User: The target is a zinc finger DksA/TraR C4-type domain-containing protein from Actinomycetes.

Target sequence: MDDDGGMTTPDATTARSWIAARRAVVEERLAGVERRLAAVRSARGDWIDEEHDPEGFALTFEWQQAEGLRAEHRAELAELDAAEARVASGGYGICTVCGQPIPAGQLELRPARTVCVACTDR

Starting nanobody, numbered sequentially: QVQLQESGGGLVQAGGSLRLSCAASGTTFSIKLAGWYRQAPGKEREFVATINSGGSTFYADSVKGRFTISRDNAKNTVYLQMNSLKPEDTAVYYCAVLLESDPPNFYWGQGTQVTVSS

Predicted structure:
């Protein structure tokens, strides 16, 4: 009989490893976006009439895209912080819809997940 | 502030019964989802049973037919009736409660010991 039939949550070491790996990826992407914003900010300082200059319009568009990405990455970092808090409190890896453990593969793929795939599809 | 009061644990002979209770106080919010997890020495904490606000229940295979989870919404209390207890049911039992409030975080009881002697 398969003794892995225990419906368990990952231990704290495993959960923190998954969260840390994802955090590193998101932090790297955020740093890239911050460099992009700095470059756009520097270039904009050279333009006097943004409304009548195609390069000024392009820089404004680039700024808006970079701000959107920064906001997305900051939001994911906040979700990862909340996941670390759930590890510390003992509630990590429990589906908030059905109360059962979220399958480990789903957590490894998306460590900040709070709802299992089965409950998300409903 | 929300507090969970667990009770009903103890020492029982194999084949016996215990009823665990978990009462949520310090809140006006109703229980959205509640359940029981257990942890035996040297083992990972494992799922036992859960019940949602609509009364739907889920059980681990190891306890189906022997354990019954129920709730009393007026008292904000969850129960686990444990029948036909076996030595392998020996563990600390933890109540986990998600309220109809904001964050996706569970409140946990401090645990109650259940010991089943052979």
């Amino acid at each position: 009989m398969d003794d892995d039939g225990g419906m368990t949550t990952p231990d704290a070491t495993t959960a923190r490893s998954w969260i840390a790996a994802r955090r590193a990826v998101v932090e790297e992407r955020l740093a890239g976006v911050e460099r992009r914003l700095a470059a756009v900010r520097s270039a904009r300082g050279d333009w006097i009439d943004e409304e009548h200059d195609p390069e000024g319009f392009a820089l404004t568009f680039e700024w808006q895209q970079a701000e959107g990405l920064r906001a997305e990455h900051r939001a994911e970092l906040a979700e990862l912080d909340a996941a670390e808090a759930r590890v510390a409190s003992g509630g990590y890896g429990i589906c908030t819809v059905c109360g059962q453990p979220i399958p480990a593969g789903q957590l490894e793929l998306r460590p900040a997940r709070t709802v299992c795939v089965a409950c998300t599809d409903r | 502030q929300v507090q969970l009061q667990e009770s009903g644990g103890g020492l029982v002979q194999a084949g016996g019964s215990l009823r665990l209770s978990c009462a949520a106080s310090g809140t006006t919010f109703s229980i959205k989802l509640a359940g029981w997890y257990r942890q035996a020495p040297g083992k990972e904490r494992e799922f036992v049973a859960t019940i949602n606000s609509g009364g739907s229940t889920f059980y681990a295979d190891s306890v189906k037919g022997r354990f019954t989870i129920s709730r009393d919404n007026a008292k904000n209390t969850v129960y686990l009736q444990m029948n036909s207890l076996k030595p392998e049911d020996t563990a600390v039992y933890y109540c986990a409660v998600l309220l109809e409030s904001d964050p996706p975080n569970f409140y946990w009881g401090q645990g109650t010991q259940v010991t089943v002697s052979s």

Expert: The structures and binding outcomes here are all predictions, with no measured affinities behind them.

User: What happens with L33I, F58M and F106H in the nanobody?

Expert: The variant ranks far lower. In the starting design, L33 in CDR1 lies against target residues T96 through G99, F58 in CDR2 against target C98 and Q100, and F106 in CDR3 against target I94 and T96. The variant has no reliable pose, and the loss cannot be assigned to any one substitution.

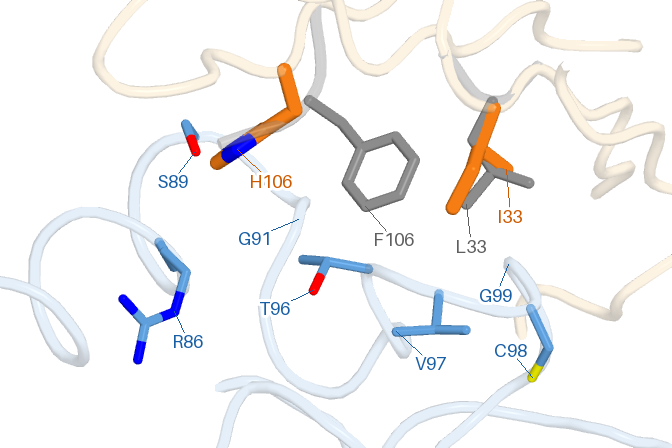
L33I and F106H overlaid on the earlier pose near target G91 and T96 through G99, with old side chains gray, new ones orange and target residues blue. Dashes in these pictures mark polar contacts in a single prediction; the description keeps to bonds found in a majority of the models.

User: What about L98I alone?

Expert: Predicted binding is sharply reduced. L98, in CDR3, rests on target T96, whereas the isoleucine variant finds no dependable placement. Isoleucine is equally hydrophobic but branches nearer the backbone, so shape probably matters here.

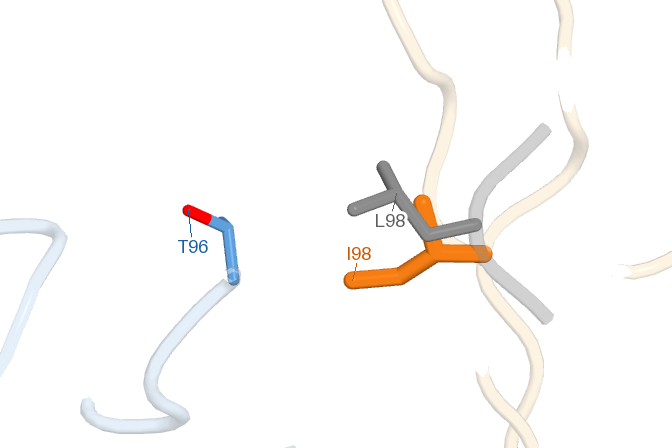
L98I beside target T96.

User: How do L33I, F58M and F106L fare together?

Expert: They underperform badly in silico. Leucine keeps position 106 nonpolar, yet no credible complex preserves the old contacts along target I94 to Q100. This step shares L33I and F58M with the first, so either could be responsible, as could losing the ring at 106.

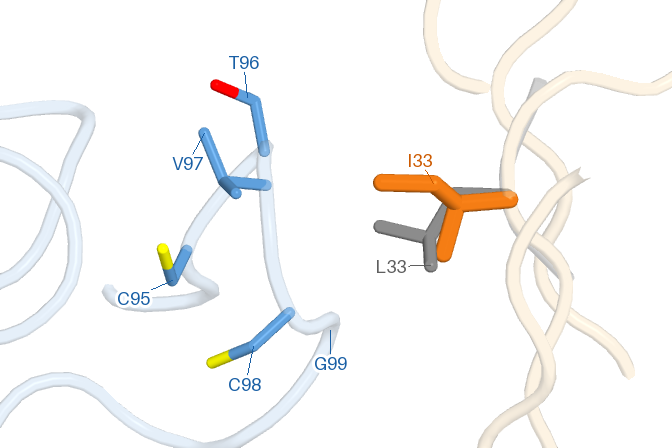
L33I superimposed on the earlier pose, beside target C95 through G99.

User: And L33I with T50I and L98T?

Expert: This ranks much lower, and its pose is uncertain. The nanobody's T50, in CDR2, hydrogen-bonds to the backbone of target C98 and touches G99. Isoleucine has no hydroxyl to offer, which may contribute, although the neighbors of target T96 change too.

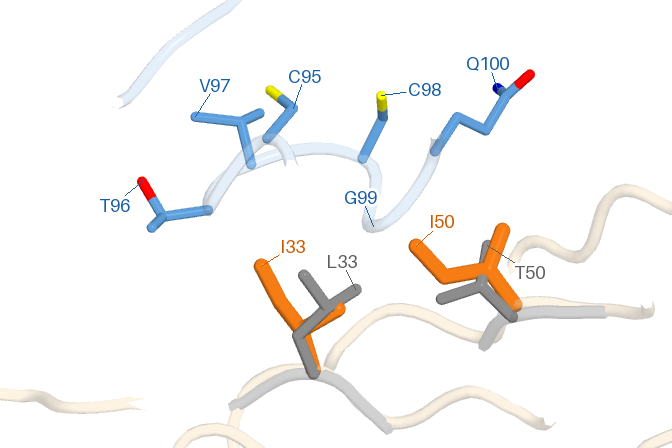
L33I and T50I placed on the earlier pose, along target C95 through Q100.

User: What does L98S do?

Expert: It greatly reduces predicted binding. Serine is small and polar, and probably cannot cover target T96 as leucine does, though no trustworthy pose is available to confirm that.

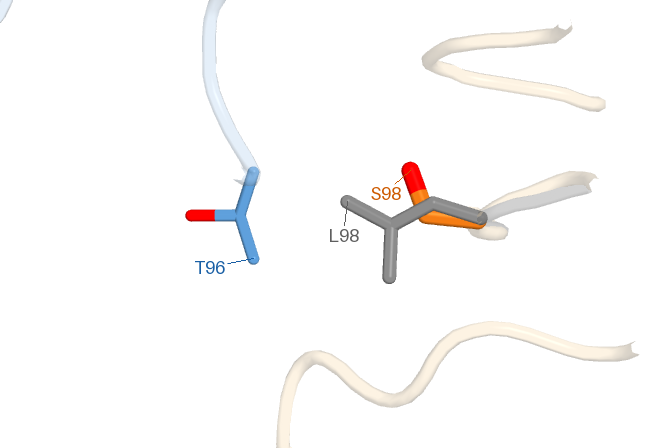
L98S modelled onto the earlier pose at target T96.

User: Suppose the substitutions are L33N, F58L and F106W?

Expert: The design falls far below the running best, with no settled binding arrangement. Asparagine puts a polar amide where L33 meets target T96 through G99, leucine removes the ring beside target C98, and tryptophan adds bulk near target I94. Their effects cannot be separated.

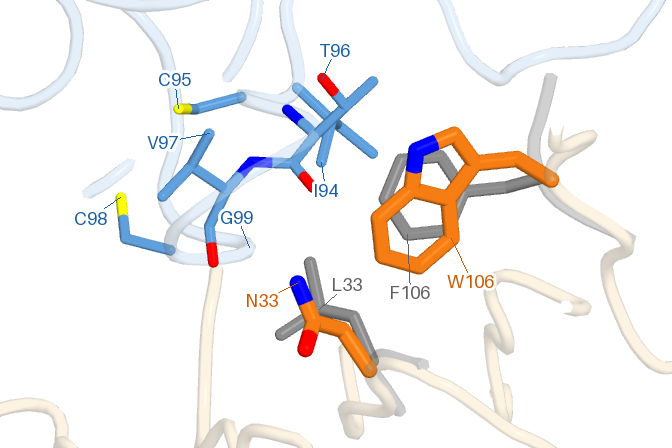
F106W and L33N overlaid on the earlier pose, near target I94 through G99.

User: How about F106P by itself?

Expert: It underperforms by a wide margin in silico. F106 covers target I94 and T96, while the proline variant cannot be placed with confidence. Proline has much less reach and constrains the backbone, so it may disturb both the packing and the shape of CDR3.

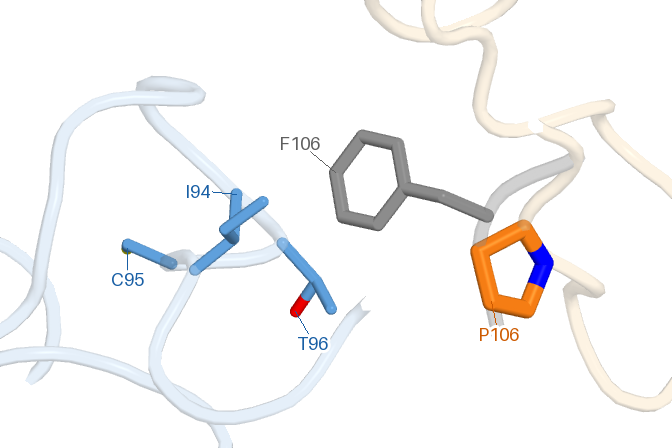
F106P set on the earlier pose beside target I94, C95 and T96.

User: What comes of L33N, T50H and L98Y?

Expert: Predicted binding drops steeply. The original residues sit close against target T96 through G99, where new rings at 50 and 98 could crowd the fit and asparagine offers less nonpolar surface. That is conjecture, since the modelled pose is unreliable.

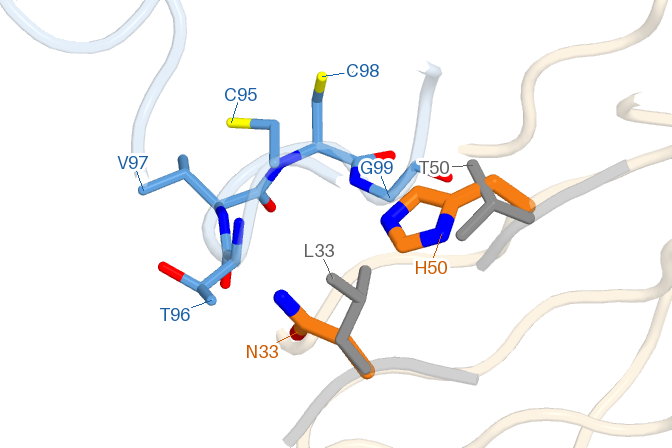
L33N and T50H superimposed on the earlier pose, along target C95 through G99.

User: And L98T on its own?

Expert: It ranks far lower, with no convincing pose. Threonine is shorter than leucine and branches early, like isoleucine, so it plausibly fits poorly against target T96. This substitution alone could account for the earlier loss with L33I and T50I.

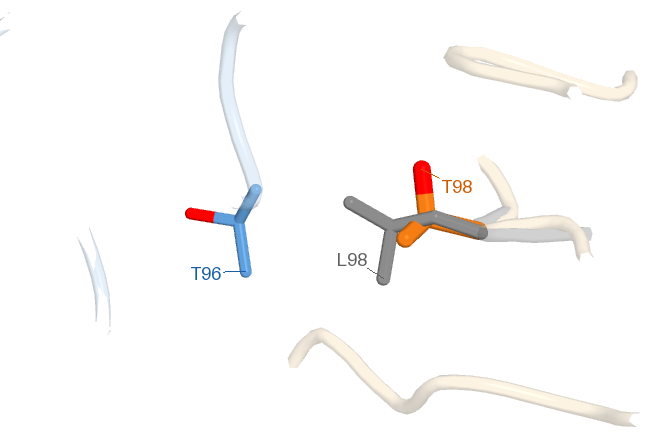
L98T placed on the earlier pose next to target T96.

User: What is the result of L33Y, T50Y and N105A?

Expert: The combination heavily underperforms in silico and yields no dependable complex. N105, in CDR3, only grazes target R86, whereas L33 and T50 both lie against target G99. Fitting two tyrosines there seems the likelier difficulty, but neither is isolated.

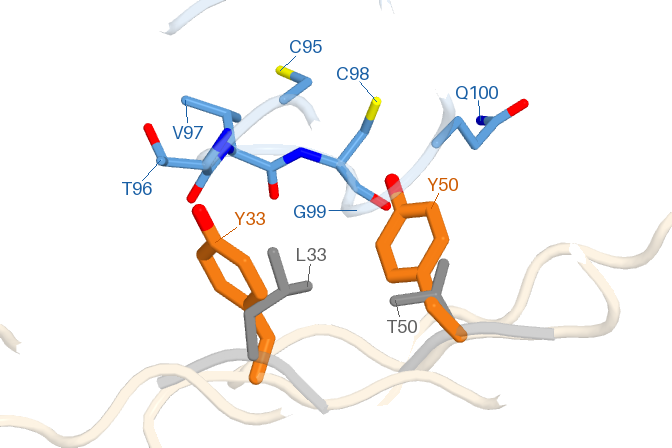
L33Y and T50Y overlaid on the earlier pose, near target C95 through Q100.

User: How does the nanobody respond to K32D, L98T and N105D?

Expert: Predicted binding is greatly reduced, and the pose is unresolved. K32, in CDR1, only brushes target T96, as N105 does target R86. Because L98T is so costly alone, this step says little about either aspartate.

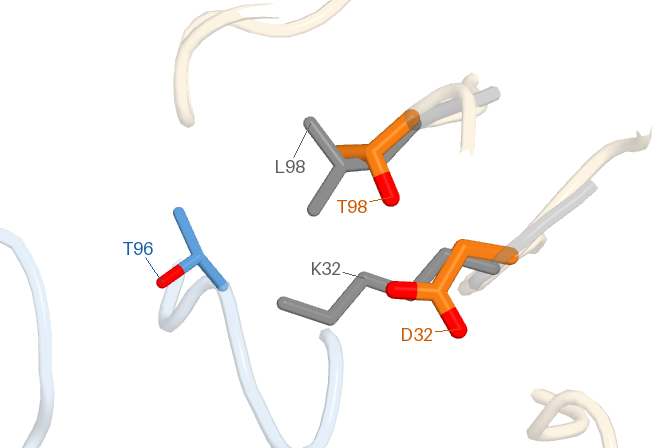
L98T and K32D modelled onto the earlier pose around target T96.

User: What about L98R?

Expert: The ranking drops a long way. Arginine puts a long, charged side chain where leucine meets target T96, and no reliable pose emerges. Together with isoleucine, serine and threonine, it suggests that this spot needs leucine's particular size and shape.

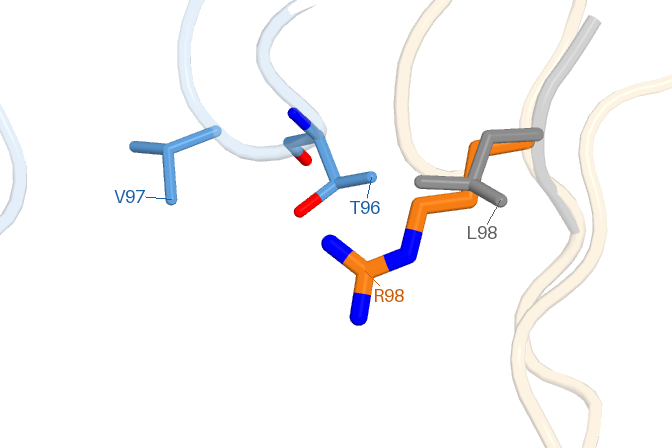
L98R set on the earlier pose beside target T96 and V97.

User: What does P104D do?

Expert: It outperforms the starting design in silico and becomes the running best. P104, in CDR3, skims target R86, T96 and T114, and aspartate keeps only the faint contacts with R86 and T114. Elsewhere, the nanobody's F47 gains target G99 but loses M7, its L33 loses target G99, and its Y37 loses target P101.

These shifts do not clearly explain the gain. A negative charge near target R86 or a more flexible loop may help, but no salt bridge is evident.

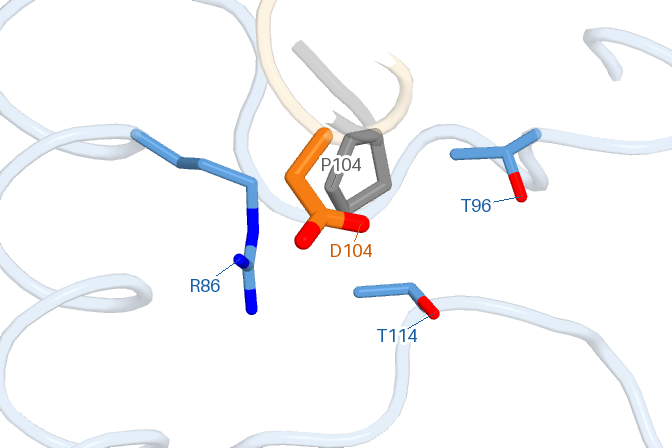
P104D with target R86, T96 and T114.

User: With D104 in place, what does F58Y change?

Expert: Predicted binding is essentially unchanged, so the running best keeps F58. Tyrosine preserves the ring's packing on target C98 and adds a hydrogen bond to target R122, while the nanobody's W108 loses touch with target G90. The hydroxyl seems tolerated, without a net benefit.

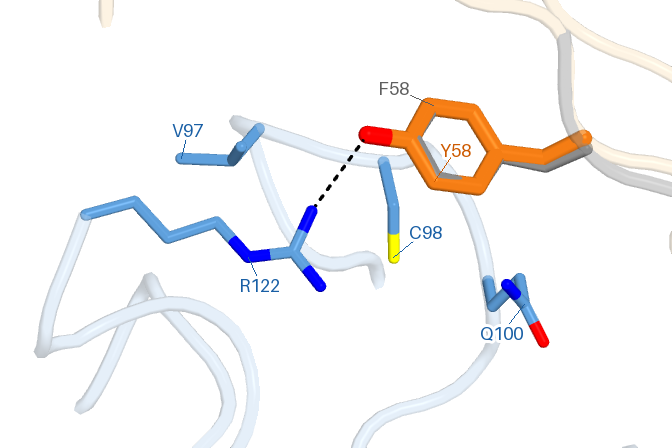
F58Y among target V97, C98, Q100 and R122.

User: And T50P, F58L and D104F?

Expert: That variant ranks far below the running best and has no credible pose. It removes the hydroxyl beside the backbone of target C98, the ring that rests on C98, and the negative charge near target R86. Any of these could matter.

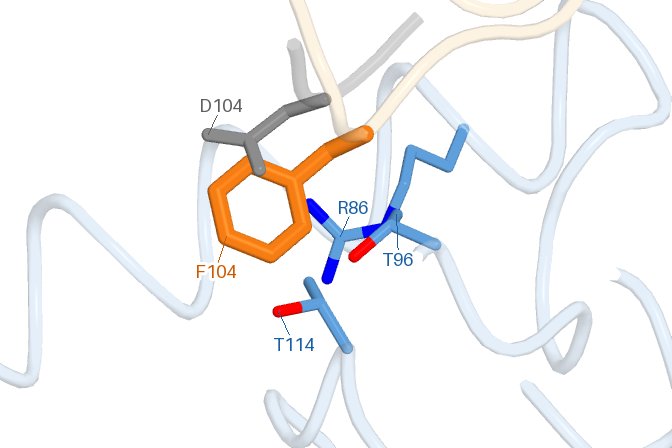
D104F overlaid on the earlier pose, near target R86, T96 and T114.

User: How does F106M fare alone?

Expert: Predicted binding is strongly reduced. In the running best, F106 lies against target I94, but with methionine the placement becomes uncertain. A flexible chain may replace the flat ring poorly in this sequence context.

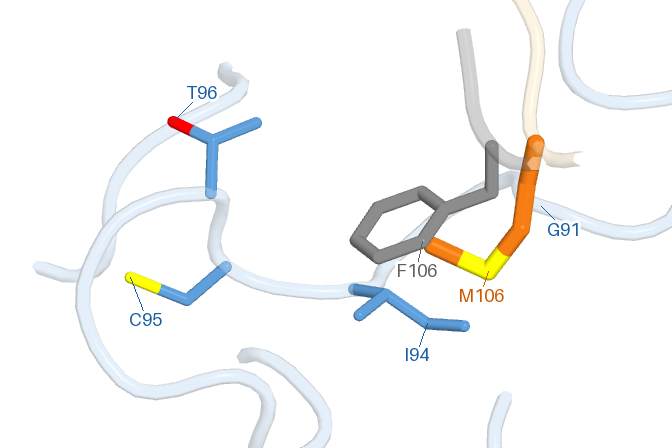
F106M near target G91, I94, C95 and T96.

User: What about S53D, F58Y and F106M together?

Expert: They rank higher, and all three join D104 in the running best. Position 53, in CDR2, has no persistent target contact before or after, and Y58 rests on target C98 as phenylalanine did. M106 keeps the contact with target I94, adds G91, and makes a backbone hydrogen bond to target S89.

The nanobody's K32 now meets target T96, its N52 hydrogen-bonds to the backbone of target V97, and its L33 trades target V97 and C98 for G99. Since F58Y alone is neutral and F106M alone ranks far lower, the gain seems to depend on the combination or on S53D, which is never tested alone.

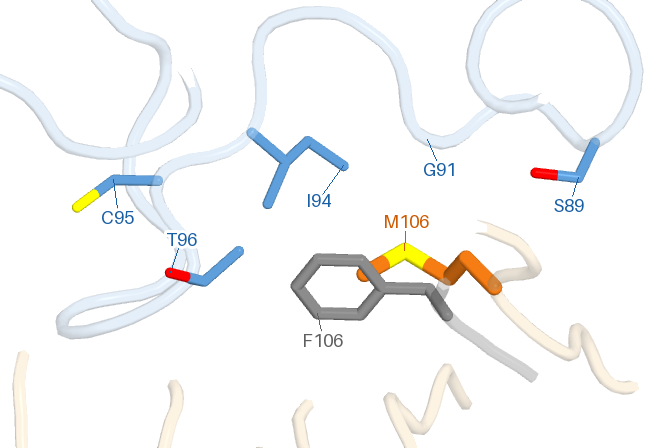
F106M with target S89, G91 and I94 through T96.

User: What happens with L33Y, D104R and N105R?

Expert: They underperform severely in silico, leaving no reliable pose. In the running best, D104 packs against target A82 and R86, forms a salt bridge with R86, and has a backbone hydrogen bond to target S89, which N105 only grazes. Arginines here could repel R86, and tyrosine could crowd the place L33 holds on target T96 and G99. The step does not distinguish these causes.

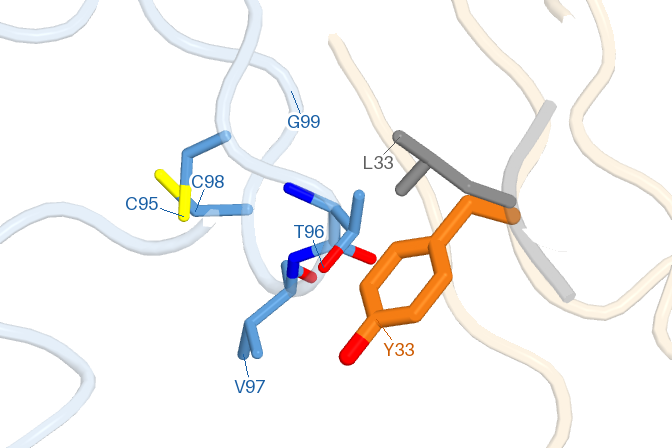
L33Y superimposed on the earlier pose, along target C95 through G99.

User: Which design is best overall?

Expert: The one carrying S53D, F58Y, P104D and F106M. It ranks far higher than the start, and its predicted interface is moderately confident.

Final sequence: QVQLQESGGGLVQAGGSLRLSCAASGTTFSIKLAGWYRQAPGKEREFVATINDGGSTYYADSVKGRFTISRDNAKNTVYLQMNSLKPEDTAVYYCAVLLESDPDNMYWGQGTQVTVSS

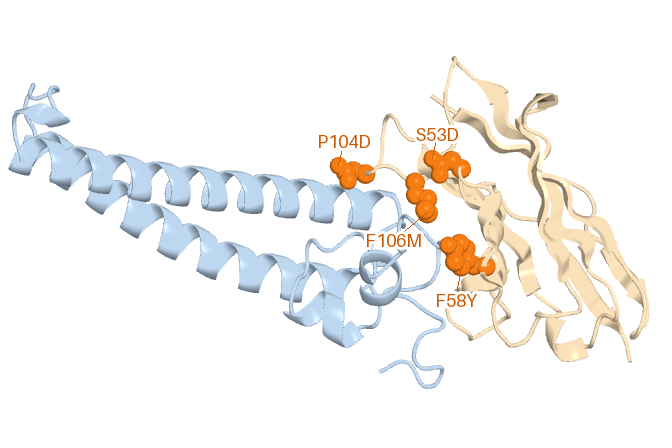
The final complex, with the target pale blue, the nanobody pale orange and the side chains that differ from the start shown as orange spheres.

User: What does this target want from a binder?

Expert: The predictions favor nonpolar packing and hydrogen bonds to the backbone along the target's loop from G90 to P101. The clearest requirement is leucine at nanobody position 98, against target T96. L33, the hydroxyl-bearing T50 and an aromatic ring at 58 also line this loop, though they are lost only in combined substitutions. N52 adds a bond to the backbone of target V97.

In CDR3, aspartate is favored at 104, opposite target R86. Position 106 suits a sizeable hydrophobic side chain over target I94, with methionine succeeding only alongside D53 and Y58.

The framework, never varied here, carries much of the modelled interface. Y37 and W108 pack on target I94, R45 bonds to the backbone of target G90, E44 and E46 meet target T8 and M7 respectively, and F47 spans target M7 and G99 through P101.

The predictions argue against replacing L98 or putting proline at 106, and more tentatively against bulky rings at 33 and 50 or positive charges facing target R86.